The starting design was a 76-residue minibinder directed against Flowering-promoting factor 1-like protein 5 from Lolium.

Target sequence: MSAGGVWVFKNGTMELDHEAGTTKNALVYVPANETIRSLEMLERRLGSLGWERYYEDLAVVQLHKRDGSIDLISVPRDFSRLRSTHMYDIVVKNRDQFKVVDVPASGSTSSSTN

Starting binder sequence: GVEGFFEDEDGTPFYLSAEDESADLNDPLIREAARRTARILREDYPDVRRVEVAFPRKINGRPVPVRVTIELPPPQ

The binder sat with its first helix against a target helix. Binder T37, I40 and L41 packed on target V92, while binder Y45, V48 and V51 gathered around target Y88. Salt bridges joined binder R36 to target D71, and binder E43 and D44 to target R95. Binder L29 and P56 reached the target loop at I70. All structures and binding outcomes described here were estimated by computation, and none was measured. Substitutions always refer to the binder, and each candidate was built on, and compared with, the best design so far.

The first candidate, G4A+V53S, was classed as neutral in predicted affinity and was not kept. Position 4, in the first strand, made no lasting target contact as either residue. In the third strand, S53 hydrogen-bonded to target D89 and K93, which valine had only grazed. However, binder A54 lost its backbone bond to K93, perhaps offsetting the gain.

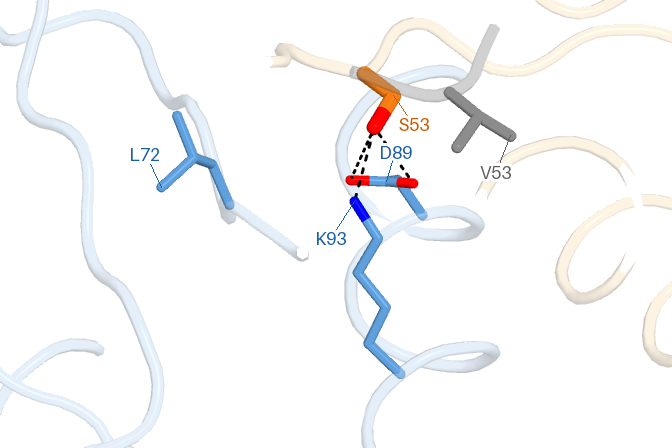
V53S near target L72, D89 and K93, with the old side chain in gray, the new one in orange and target residues in blue. In every panel, a dashed line is a polar contact in that particular model; the discussion ignores those that don't recur across predictions.

The predicted affinity of L29V+R36Y trailed that of the starting design, and the candidate could not be placed reliably on the target. Both substitutions lay in the first helix. Valine offered less reach toward target I70, and tyrosine could not form the salt bridge with target D71, so either may have been responsible.

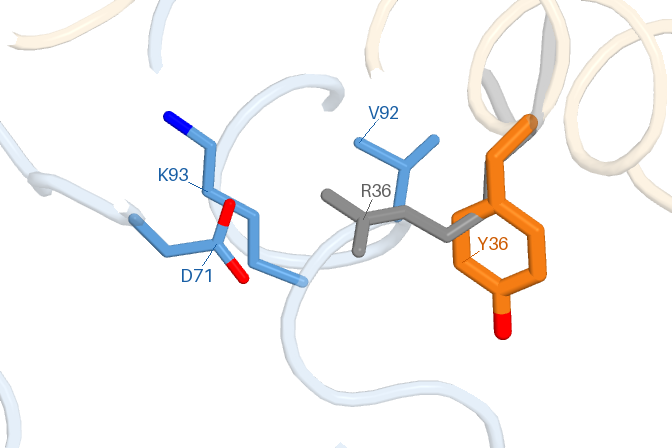
R36Y, overlaid on the earlier pose, with target D71, V92 and K93.

D44L+Y45L was likely a large setback, leaving the binding position uncertain. At the end of the helix, D44 had paired with target R95. In the adjoining loop, Y45 had packed against target Y88, V91 and V100 and hydrogen-bonded to the V100 backbone. Leucines could supply neither polar interaction, a plausible cause.

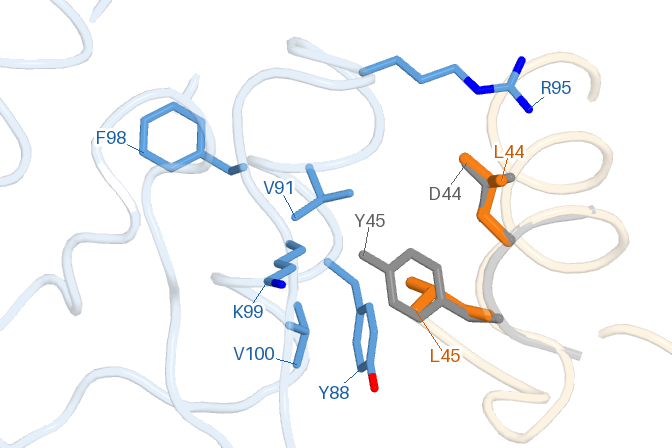
Y45L and D44L, overlaid on the earlier pose, with target Y88, V91, R95 and V100.

By the model's reckoning, R39E+E52F was a far weaker binder than the starting design, with no dependable placement. Helix residue R39 had sat near the like charge of target R95, so glutamate might have been expected to help. Strand residue E52 had only brushed target T85 and D89. These contacts did not explain the loss.

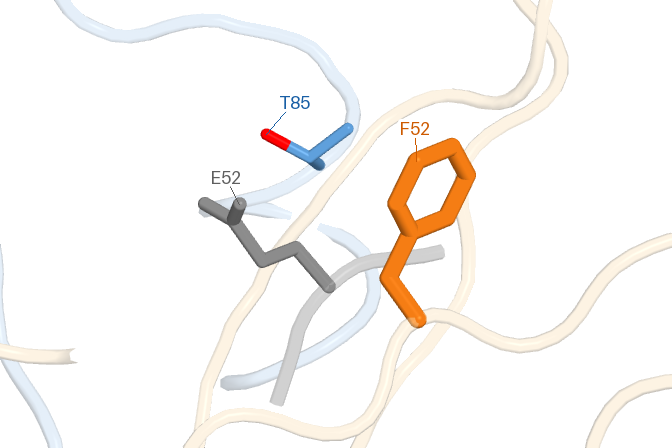
E52F, overlaid on the earlier pose, with target T85.

In terms of predicted binding, R36A+D44G was a long step backward, and no convincing complex emerged. It removed the helix's salt bridges to target D71 and, through position 44, to R95. Glycine also tends to loosen helices, so lost charge pairing and lost rigidity could both have contributed.

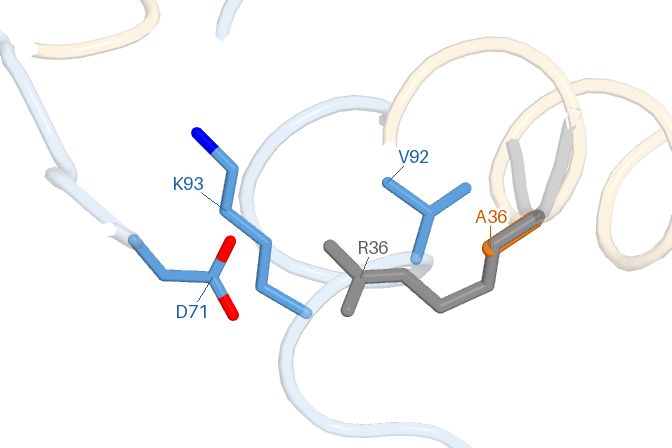
R36A, overlaid on the earlier pose, with target D71, V92 and K93.

L29F+I40S was classed as strongly affinity-reducing in the prediction, and its placement was unresolved. I40 had lain against target V92 and R95, where a small, polar serine would probably leave a gap. Phenylalanine also added bulk where L29 had met target I70, and the two effects could not be separated.

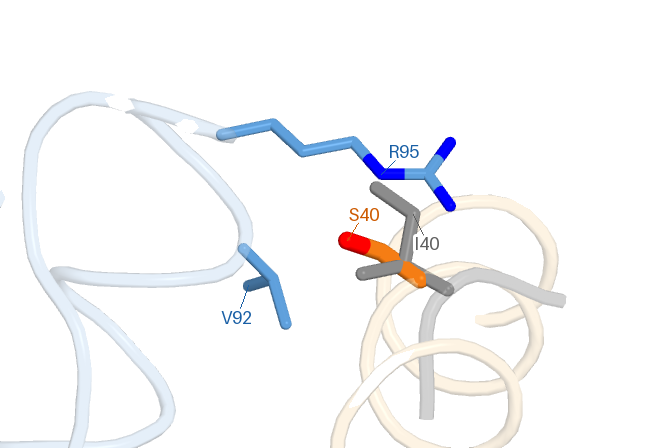
I40S, overlaid on the earlier pose, with target V92 and R95.

The computed affinity of E43Q+A54P roughly equalled that of the starting design, which was retained. Q43 replaced the helix's salt bridge to target R95 with a hydrogen bond. In the strand, A54 had bonded through its backbone to target K93, whereas P54 rested on target L72, I73 and S74. The binder shifted, gaining packing on target V92 and Y88 but losing other contacts, including the D44 salt bridge. The exchanges apparently balanced.

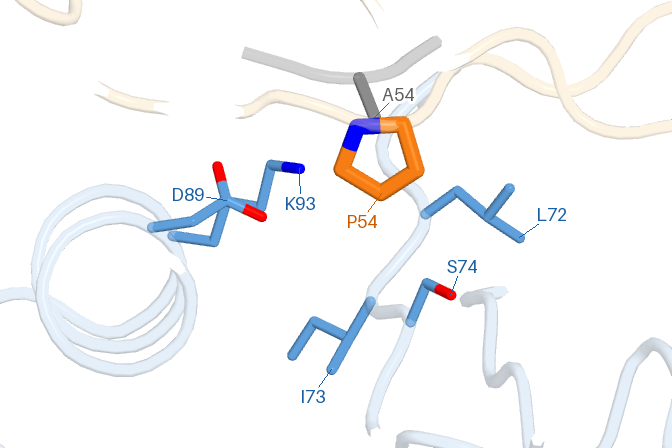
A54P with target L72, I73, S74, D89 and K93.

R36K+V48M was likely a setback, and the model found no trustworthy arrangement. Lysine kept the positive charge facing target D71, but with less reach and fewer hydrogen-bond donors than arginine. In the loop, methionine put a longer, flexible chain where valine had met target Y88. Either could have disturbed the fit.

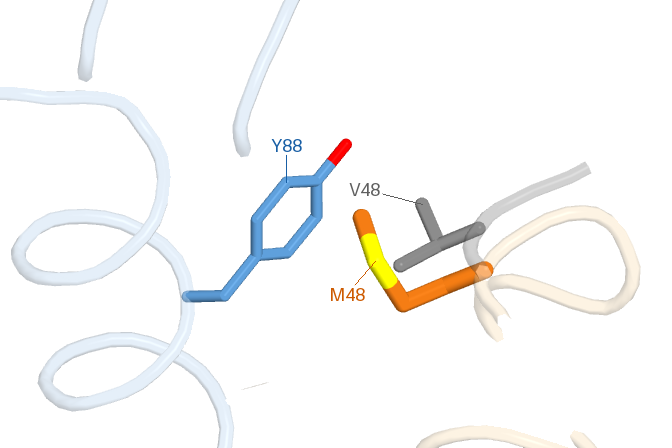
V48M, overlaid on the earlier pose, with target Y88.

The model rated K58I+P63Y about as good a binder as the starting design, and it was set aside. Strand position 58 had no persistent target contact before or after. In the fourth strand, P63 had packed on target Y54, while Y63 lay against target I70 and L72, seemingly trading one hydrophobic contact for another.

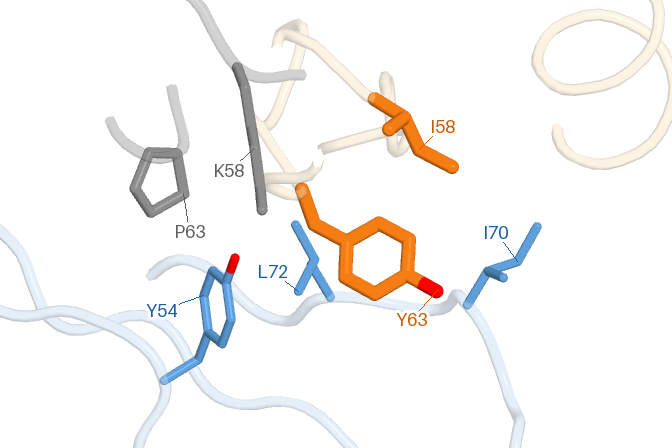
P63Y and K58I with target Y54, I70 and L72, the old binder overlaid on the new pose.

For predicted binding, I40L+L41W was a major step backward, with no well-defined complex. Both helix residues had packed on target V92. Leucine changed the branching at one position and tryptophan greatly enlarged the other, suggesting that this patch needed a close fit as well as hydrophobicity.

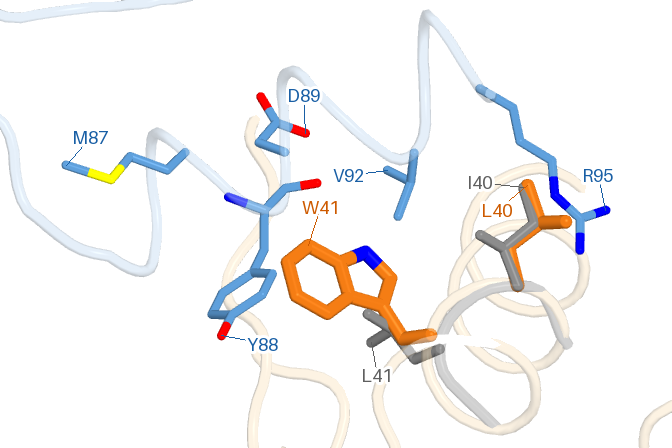
L41W and I40L, overlaid on the earlier pose, with target Y88, V92 and R95.

Y45F+P63F fell in the class of large predicted affinity losses and could not be positioned with confidence. F45 kept the ring but lacked the hydroxyl needed to bond to the backbone of target V100. F63 replaced the proline that had touched target Y54. Since an aromatic residue at 63 had been tolerated alongside K58I, the missing hydroxyl was the likelier cause, though it was not isolated.

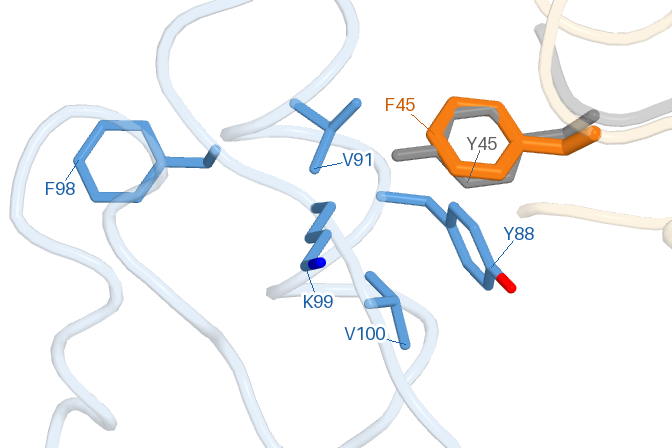
Y45F with target Y88, V91 and V100.

The expected affinity of R39Y+L41Y fell far below that of the starting design, again without a reliable placement. Y39 removed a like charge near target R95, while Y41 brought a ring to the site where leucine had met target V92. As with tryptophan, crowding at position 41 was a possible explanation.

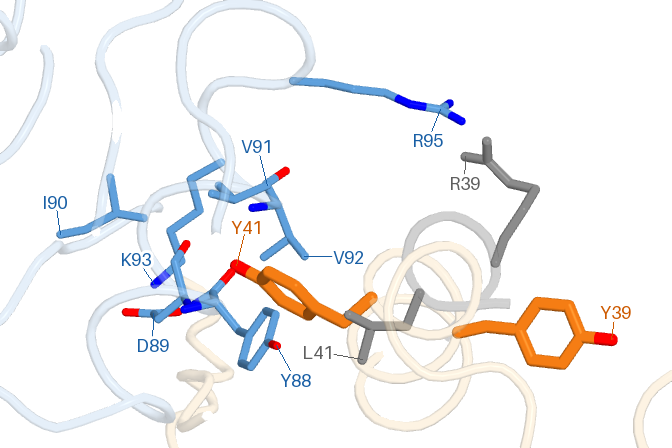
L41Y and R39Y, overlaid on the earlier pose, with target Y88, V92 and R95.

V53S+F55M was likely an improvement, and it became the best design so far. S53 hydrogen-bonded to target D89. F55 had scarcely reached target L72, and M55 made no lasting contact. Binder L41 gained packing on target Y88 and binder A54 on target S74, while binder P63 left target Y54. V53S had been neutral with G4A, so the gain may have required F55M, perhaps to let the strand settle differently.

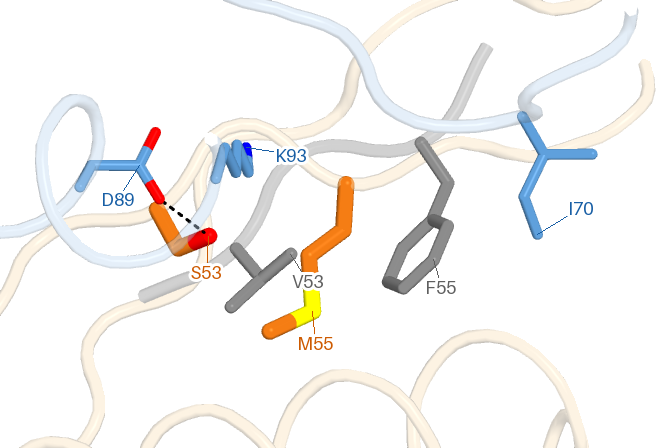
V53S and F55M with target I70, D89 and K93.

By the model's estimate, T37Q+P56A bound more strongly than the best design so far, and both substitutions were carried forward. The longer Q37 kept the helix's packing on target V92, added packing on K93 and hydrogen-bonded to D71. P56 had packed on target I70, whereas A56 paired with its backbone and packed on target L72. The binder shifted, and its A54 paired with the L72 backbone, although L41 left target Y88. Unlike proline, alanine has a backbone NH, which may have favored this strand-like pairing.

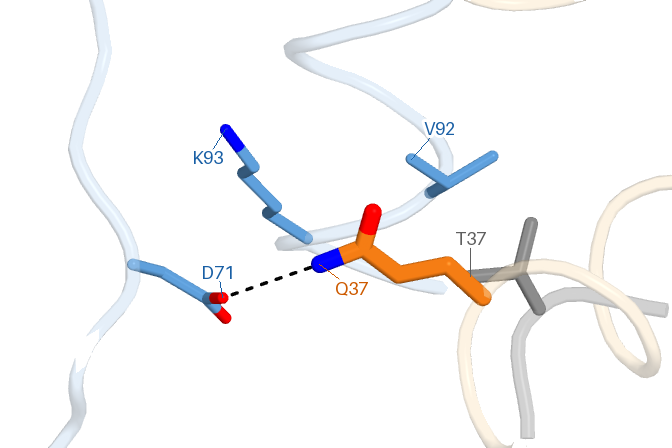
T37Q with target D71, V92 and K93.

In predicted binding, M55V+E71I was a large step backward from the best design so far and was discarded. V55 still packed on target I70, as M55 had come to do. In a binder loop, E71 had made no regular contact, and I71 only skimmed target T13. Binder Q37 lost its packing on target K93, but these small changes did not account for so large a drop.

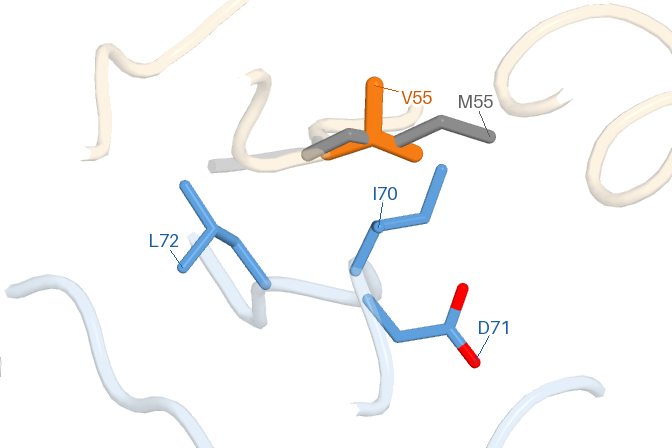
M55V with target I70, D71 and L72.

R57L+P65R was classed as affinity-enhancing in the prediction and was adopted. In the third strand, R57 had lacked a stable contact, whereas L57 packed on target I70, a suitable hydrophobic partner. In the fourth, P65 had grazed target Q62 and L72, and R65 only grazed S74. The binder moved again: Q37 switched from target D71 to D89, L41 regained target Y88, and A54 paired with the backbone of target T85. The L29 packing and R36 salt bridge were lost. Either substitution could have driven the rearrangement.

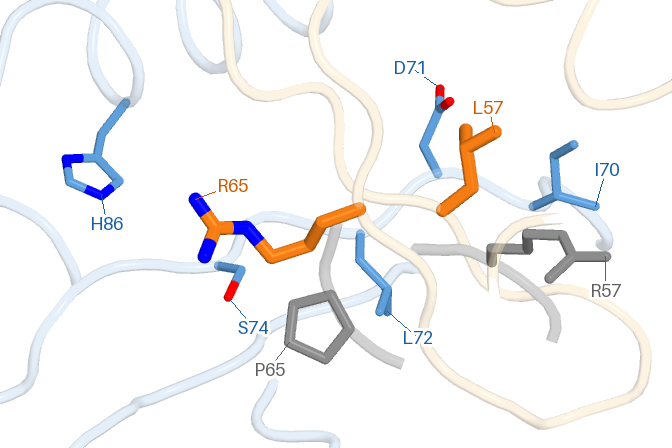
R57L and P65R with target I70, L72 and S74, the old binder overlaid on the new pose.

The best design overall therefore carried T37Q+V53S+F55M+P56A+R57L+P65R. It had a confidently modelled interface and was predicted to bind far better than the starting design.

Final binder sequence: GVEGFFEDEDGTPFYLSAEDESADLNDPLIREAARRQARILREDYPDVRRVESAMALKINGRPVRVRVTIELPPPQ

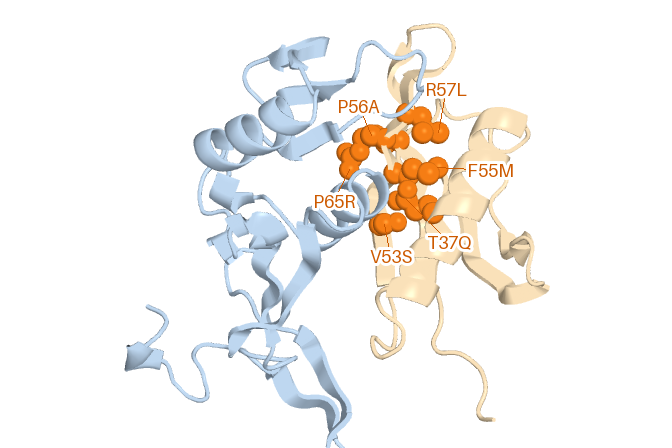
The final complex, with the target in pale blue, the binder in pale orange and the substituted side chains as orange spheres.

Taken together, the predictions favored a binder that gripped two parts of this target. Around the target helix, they favored aliphatic side chains at binder positions 40, 41 and 51 against V92 and Y88, glutamine at 37 reaching D89, and acidic residues at 43 and 44 facing R95. Tyrosine at 45 supplied both packing and a bond to the target V100 backbone. Along the target's I70–L72 loop, they favored a strand free to pair through its backbone, with alanine at 56, leucine at 57, and K58 contacting target Y54, H64, I70 and L72.

The predictions disfavored candidates with large rings at 41, serine at 40, or replacements of R36, D44 or Y45, although the R36 salt bridge was absent from the final complex. Because substitutions always came in pairs, these preferences remained inferences about individual positions.